# Mutating a nanobody against a Rho-binding antiterminator

The target was the Rho-binding antiterminator of an unclassified Pseudoalteromonas.

Target sequence, possibly one domain of the protein: MAYMPISCEQHDQIEIYCMRHNEVSVTLHSGEQFCARAEDVGIVSGQGEWLHFSNHASVRLDQIKAISLA

Starting nanobody, numbered sequentially along the chain: EVQLVESGGGLVQAGGSLRLSCAASGFTFPIIIMYWYRQAPGKEREWVAAIFSDGSTNYADSVKGRFTISRDNSKNTVYLQMNSLKPEDTAVYYCNVEADDDDGTIYHYWGQGTQVTVSS

Predicted structure:
């Protein structure tokens, strides 16, 4: 599987989504798509950086193919 | 062989409590996250709670303040303490484990589920 690392610009946008508690549309490199409310982003010790939602399981940032406002 | 065995389900009256357990065995990769999901009849499976390897936790809004996820590393077991149960919590509860192998592939392993029924 080929993937692109999340860009600094996309990371900054994700931080804004979390601060504003936005509903986001997420596409993963696996092909899964969902909408969920962004809640927080942060490093889990030894496990990379994760985006947490109020209504969906967290995803590691490198799993994200695309993310935008829902 | 990887095994996830849920237990602790049953029938309880509204306002009551149950504690679910999920014993994990047979893993040769580090377990990153342990999850609880649930599925009510006629509905899609939904995420309930997660606990990460560093002990941090996250909860769905629908259970926040009522449910507590925990793990016992000495027993390789994750728990879900469910308090103030409502009829809407009636579902089959599934344990799920996320593990990462050497090539960066994320694997999900599912238990067979335990039934929780909350009567009014």
């Amino acid at each position: 599987m080929a993937y692109m690392p999340i860009s600094c610009e996309q990371h900054d946008q994700i931080e804004i989504y979390c601060m504003r508690h936005n509903e986001v549309s997420v596409t993963l490199h696996s092909g899964e798509q969902f909408c969920a409310r962004a809640e927080d982003v942060g490093i889990v010790s030894g496990q990379g950086e994760w985006l947490h939602f109020s209504n969906h399981a967290s995803v590691r940032l490198d799993q994200i193919k695309a993310i935008s406002l829902a | 062989e990887v095994q996830l065995v849920e237990s602790g389900g049953g029938l309880v009256q509204a306002g009551g409590s149950l504690r679910l357990s999920c014993a994990a065995s047979g893993f040769t990769f580090p377990i990153i996250i342990m999850y609880w999901y649930r599925q009510a009849p006629g509905k899609e499976r939904e995420w309930v709670a997660a606990i990460f390897s560093d002990g941090s936790t996250n909860y769905a809004d629908s259970v926040k303040g009522r449910f507590t996820i925990s793990r016992d590393n000495s027993k390789n077991t994750v728990y879900l303490q469910m308090n103030s149960l409502k009829p809407e919590d009636t579902a089959v509860y599934y344990c799920n484990v996320e593990a990462d192998d050497d090539d960066g592939t994320i694997y999900h392993y599912w238990g067979q589920g335990t039934q929780v029924t909350v009567s009014s």

All structures were computer models, and each effect on binding was predicted from them rather than measured.

1. The first variant changed the nanobody's I to V at position 33 in CDR1 and I to L at position 106 in CDR3, for a large predicted gain. I106 had rested against target Q63, whereas L106 also reached target W50 and R60. The smaller V33 eased away from target W50, and binder D61 lost a salt bridge to target R37. Leucine branches farther from the backbone and may have fitted better, although neither mutation was tested alone. This variant became the parent.

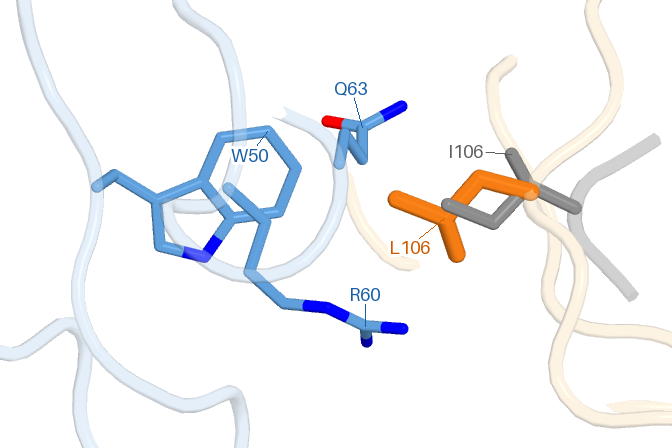
I to L at position 106 beside target W50, R60 and Q63, with the old side chain gray, the new one orange and target residues blue. Each close-up shows one of several predicted models, with close polar atoms joined by dashes; the text counts only contacts that most of the models share.

2. D to S at position 54 in CDR2, with D to Y at position 100 in CDR3, gave a large predicted loss. D54 had packed against target V44 and S45 and hydrogen-bonded to the S45 backbone, but the shorter serine only grazed them. Y100 gained a hydrogen bond to target R60, while binder L106 lost its packing on target W50 and Q63. Either loop could have been responsible.

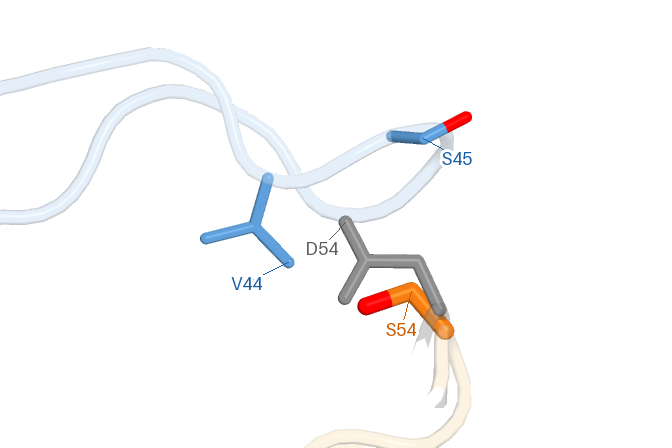
D to S at position 54, with target V44 and S45.

3. Combining V to I at position 33, S to D at 53, E to Y at 98 and T to E at 105 brought a large predicted loss. The replaced residues had touched the target lightly at most. The variant could not be placed reliably on the target, so contacts offered no explanation.

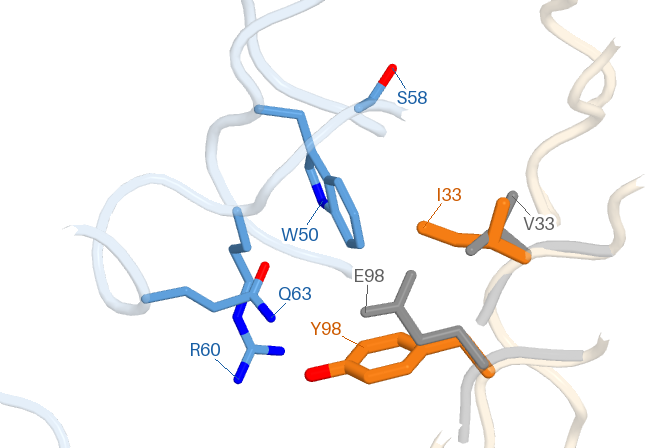
E to Y at position 98 and V to I at 33, overlaid on the parent's pose near target W50, S58, R60 and Q63.

4. A predicted loss followed N to K at position 58 in CDR2 and L to V at 106. Lysine still lay against target H52 but lacked asparagine's hydrogen bond to it. Valine, a carbon shorter than leucine, left target W50 and only brushed R60 and Q63. The salt bridge from binder D61 to target R37 returned without rescuing the variant.

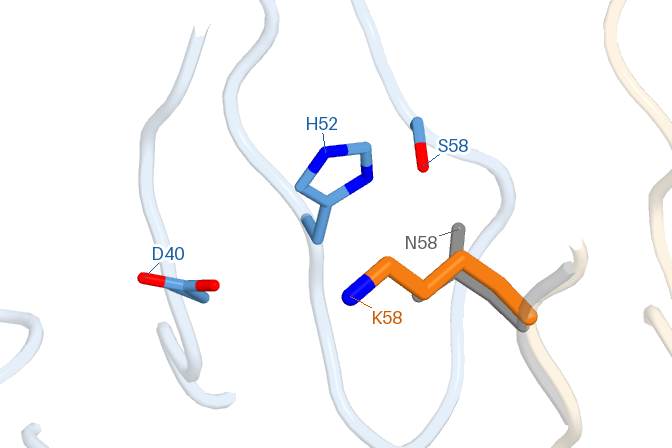
N to K at position 58, with target D40, H52 and S58.

5. This variant carried S to D at position 53, E to Y at 98, G to D at 104 and L to V at 106, and showed a large predicted loss. D53 hydrogen-bonded to target Q47 and Y98 leaned on target W50, but positions 104 and 106 held no lasting contact. The new interactions apparently could not make up for that stretch of CDR3 disengaging.

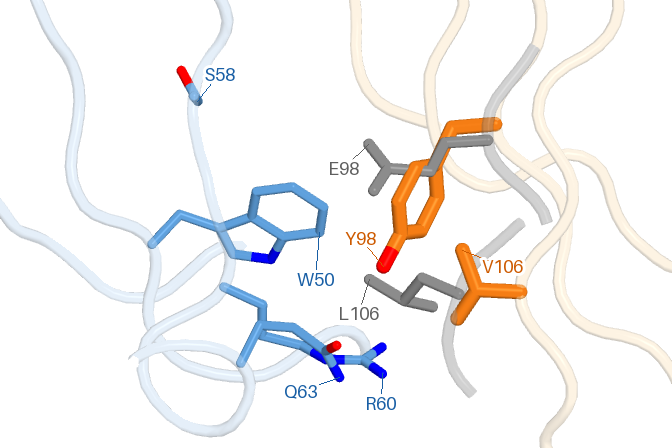
L to V at position 106 and E to Y at 98, near target W50, S58, R60 and Q63.

6. I to L at position 32 in CDR1 and G to H at 104 left predicted binding essentially unchanged. L32 covered target Q47 and W50 as isoleucine had, suggesting tolerance for similar aliphatic shapes. H104 settled against target M1, binder S53 hydrogen-bonded to target Q47, and binder E98 took over from L106 against target W50. These exchanges brought no net benefit, and the parent was kept.

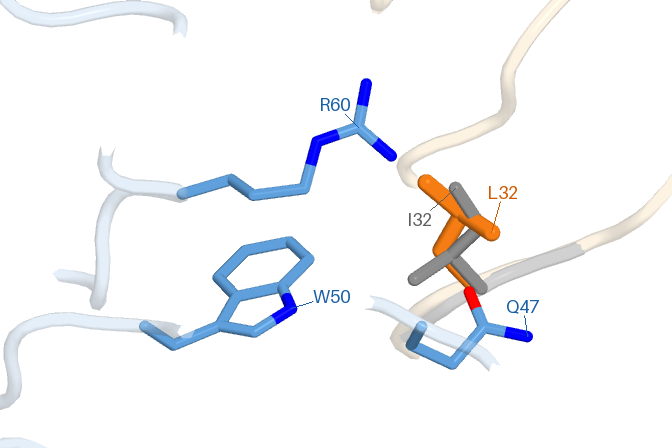
I to L at position 32, with target Q47, W50 and R60.

7. F to L at position 52, N to D at 58, E to L at 98 and D to S at 103 produced a large predicted loss. In the parent, the F52 ring in CDR2 lay against target V44, W50 and H52, and binder N58 hydrogen-bonded to that histidine. Disturbing this cluster was a plausible cause, but no dependable complex emerged to confirm it.

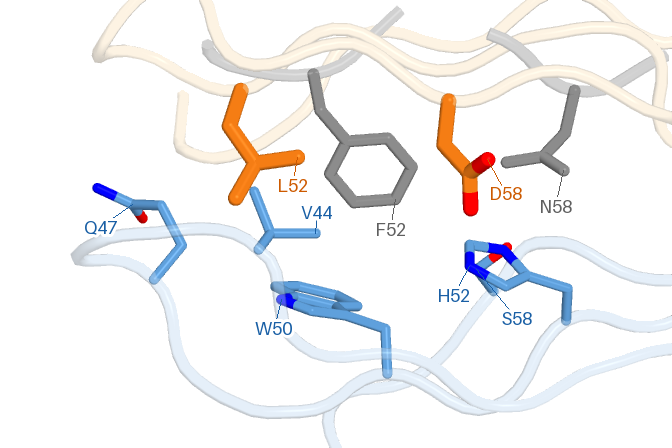
F to L at position 52 and N to D at 58, near target V44, W50 and H52.

8. Mutating Y to E at position 35 and N to F at 58 led to a predicted loss. Y35 had covered target A57, whose small nonpolar side chain is a poor partner for glutamate, and E35 scarcely met it. F58 stayed against target H52, but its ring could not supply the hydrogen bond. Added packing between binder F52 and target S58 did not compensate.

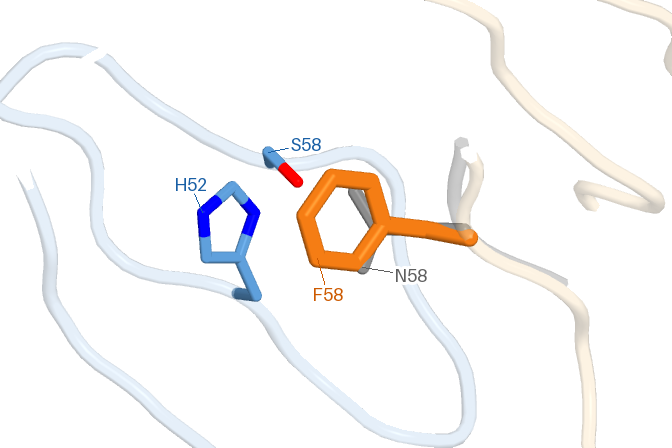
N to F at position 58, with target H52 and S58.

9. With I to L at position 32, V to I at 33, S to D at 53 and N to G at 58, the predicted loss was large. The binding orientation was too uncertain to read new contacts. L32 had been tolerated in variant 6, which cast suspicion on the other mutations, including the removal of the side chain that bonded to target H52.

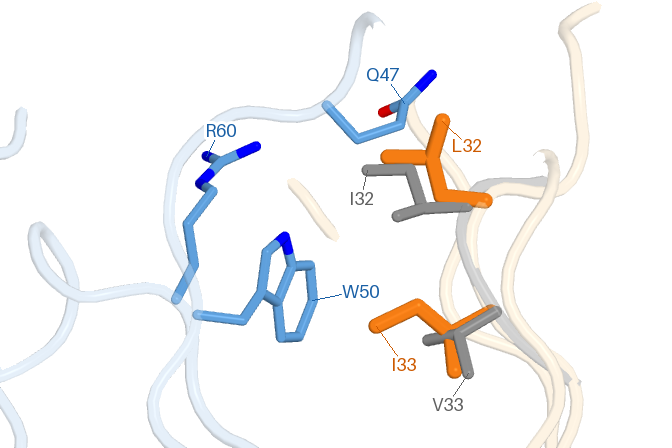
I to L at position 32 and V to I at 33, overlaid on the parent's pose near target Q47, W50 and R60.

10. N to A at position 58 and E to N at 98 caused a large predicted loss. Alanine gave up both the packing and the hydrogen bond with target H52. N98 also made no stable contact, but E98 had only skimmed target W50, S58 and Q63, so position 58 seemed the likelier cause.

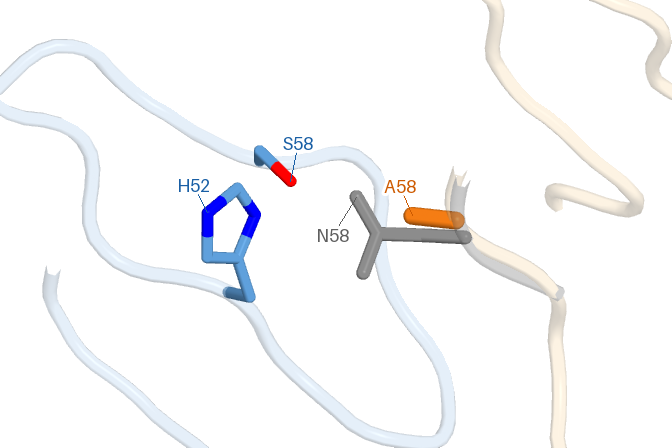
N to A at position 58, with target H52 and S58.

11. Pairing T to Q at position 105 with L to V at 106 resulted in a predicted loss. Position 105 had no steady partner before or after. V106 kept only a faint touch on target R60 and Q63 and none on W50, suggesting that valine was too short to fill this patch.

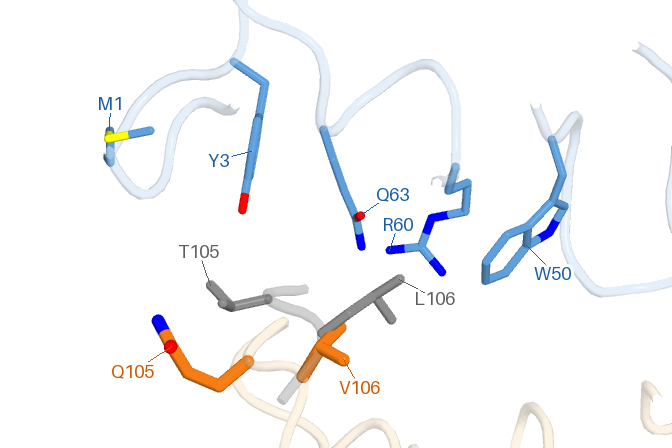
L to V at position 106 and T to Q at 105, near target M1, Y3, W50, R60 and Q63.

12. F to L at position 52 and D to E at 100 amounted to a large predicted loss. No trustworthy pose was found. The mutation at 100 preserved the charge of a residue that hardly met target R60, so the missing aromatic ring at 52 was the stronger suspect. Leucine is hydrophobic but lacks phenylalanine's broad, flat face.

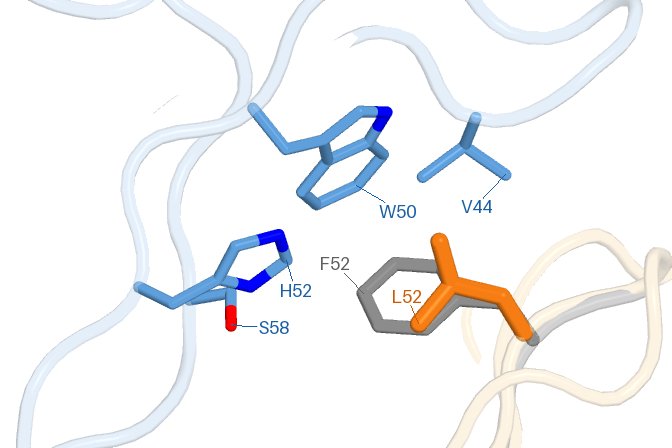
F to L at position 52, overlaid on the parent's pose near target V44, W50 and H52.

13. The mutations F to N at position 52, S to K at 53, D to H at 103 and L to V at 106 yielded a large predicted loss. The model settled on no clear binding mode. Both F52 and L106 had packed against target W50 in the parent, so shrinking them together probably stripped away useful nonpolar surface.

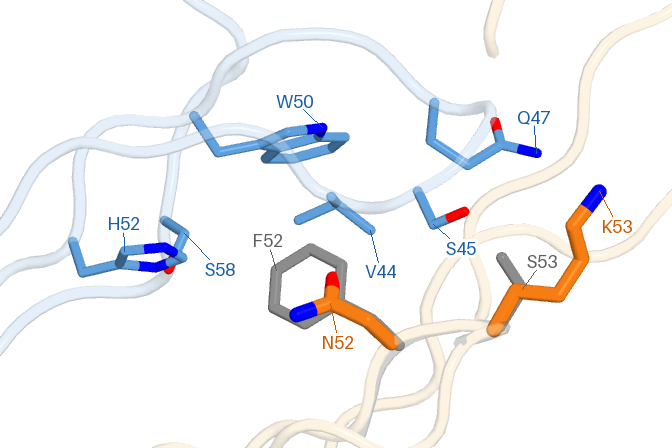
F to N at position 52 and S to K at 53, overlaid on the parent's pose near target V44, Q47, W50 and H52.

14. D to E at position 103 and L to Q at 106 registered a predicted loss. Neither acid at 103 engaged the target. Q106 still rested on target Q63 but no longer on W50 or R60. Its polar amide probably suited an indole ring and arginine's aliphatic stem less well than leucine did.

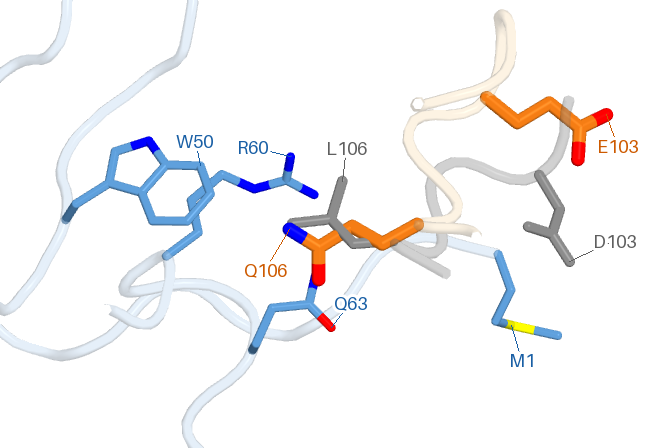
L to Q at position 106 and D to E at 103, near target M1, W50, R60 and Q63.

15. Combining I to V at position 32, D to A at 100, G to A at 104 and H to K at 108 brought a predicted gain. H108 in CDR3 had lacked a partner, whereas the long, positive K108 formed a salt bridge with target E32. A backbone hydrogen bond linked A104 to target R60, and binder Y35 gained a hydrogen bond to the backbone of target S58. V32 preserved the packing on target Q47 and W50, while position 100 traded a glancing contact with target R60 for one with Q47. The new polar links plausibly helped, though no mutation was isolated. All four were carried forward in the new parent.

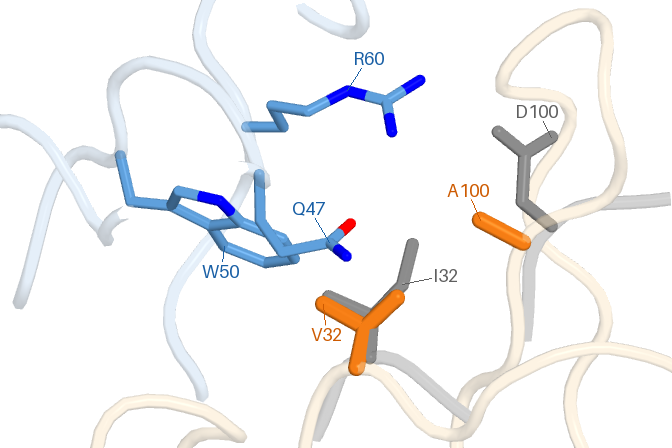
I to V at position 32 and D to A at 100, near target Q47, W50 and R60.

16. Against this parent, F to L at position 52 and L to Q at 106 gave a large predicted loss. The complex could not be modelled with confidence. Both mutations had appeared in earlier losses, and together they presumably weakened the packing around target W50.

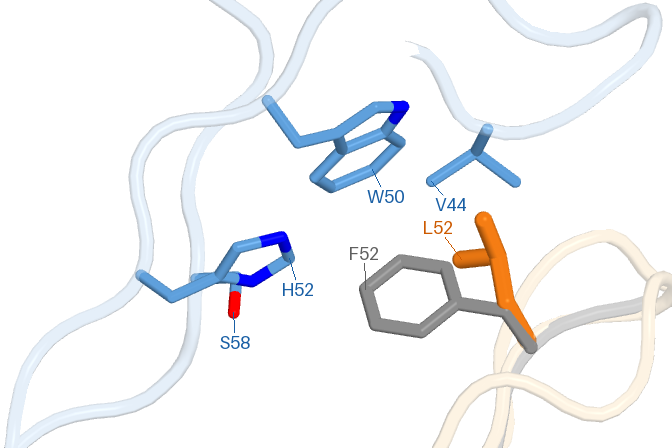
F to L at position 52, overlaid on the parent's pose near target V44, W50 and H52.

17. For V to I at position 32, D to N at 54, N to G at 58 and A to G at 104, the result was a large predicted loss. The reversions at 32 and 104 kept their contacts, so the backbone bond to target R60 did not require alanine. The damage seemed to lie in CDR2, where N54 lost the hydrogen bond to the target S45 backbone and G58 let go of target H52.

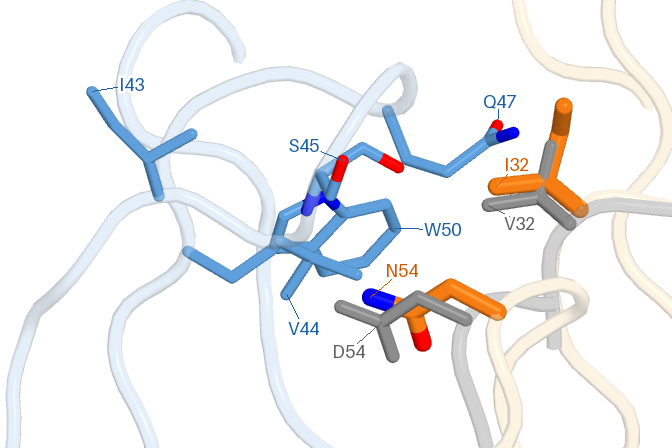
V to I at position 32 and D to N at 54, near target V44, S45, Q47 and W50.

18. F to M at position 52, S to H at 53, T to S at 105 and K to R at 108 ended in a large predicted loss. Without a reliable pose, the new contacts were unknown. The mutations at 105 and 108 were conservative, making the flexible methionine in place of a ring, or its bulkier new neighbour, the more likely problem.

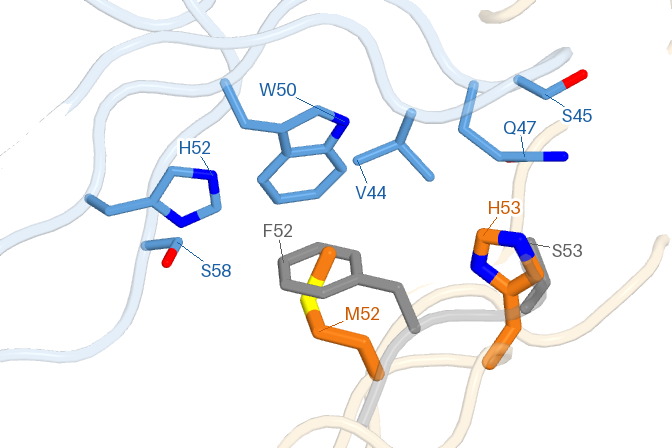
F to M at position 52 and S to H at 53, near target V44, Q47, W50 and H52.

19. V to H at position 32, S to Q at 53, D to V at 54 and D to L at 103 produced a large predicted loss. H32 and Q53 gained backbone hydrogen bonds with target Q47, and L103 brushed the target's N terminus. However, position 32 left target W50, and V54 lost both the packing on target V44 and the bond to the S45 backbone. Extra contact with Q47 appeared to be a poor exchange.

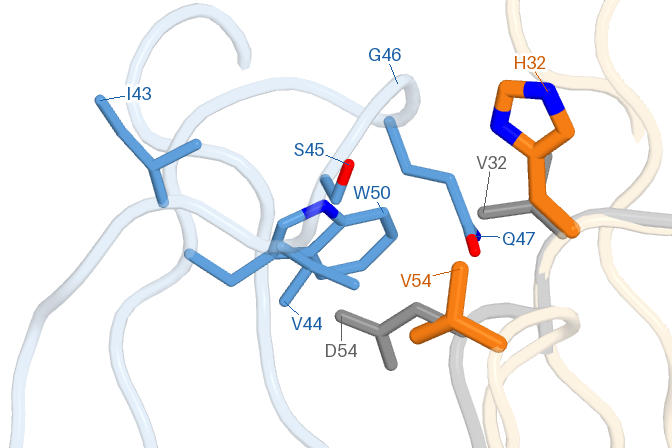
D to V at position 54 and V to H at 32, near target V44, S45, Q47 and W50.

The best design was variant 15, a large predicted gain over the start with a confidently modelled interface. It carried V33 and L106 from variant 1, plus V32, A100, A104 and K108.

Final sequence: EVQLVESGGGLVQAGGSLRLSCAASGFTFPIVVMYWYRQAPGKEREWVAAIFSDGSTNYADSVKGRFTISRDNSKNTVYLQMNSLKPEDTAVYYCNVEAADDDATLYKYWGQGTQVTVSS

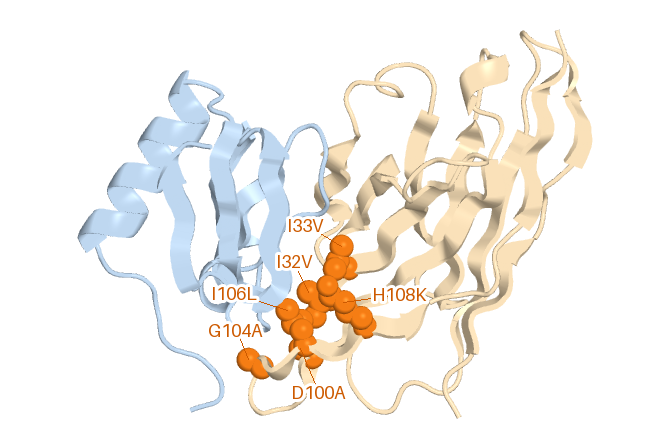
The final complex, with the target pale blue, the binder pale orange and side chains that differ from the start as orange spheres.

The predictions favor a binder that covers target W50 and its neighbours with well-fitted nonpolar side chains. That means phenylalanine at 52 against target V44, W50 and H52, leucine at 106 against target W50, R60 and Q63, and an aliphatic residue at 32 against target Q47 and W50. Binder Y35 and framework W47 extend the packing to target A57, although W47 was never varied.

Around this core, they favor specific polar partners: aspartate at 54 for the target S45 backbone, asparagine at 58 for target H52 and, more tentatively, lysine at 108 for target E32. Framework K64, also never varied, pairs with target E39.

They argue against replacing binder F52, D54 or N58, and against a shorter or polar side chain at 106. Every variant with such a mutation showed a predicted loss, even when it gained contacts elsewhere. Because mutations always came in groups, these preferences are inferences from recurring patterns.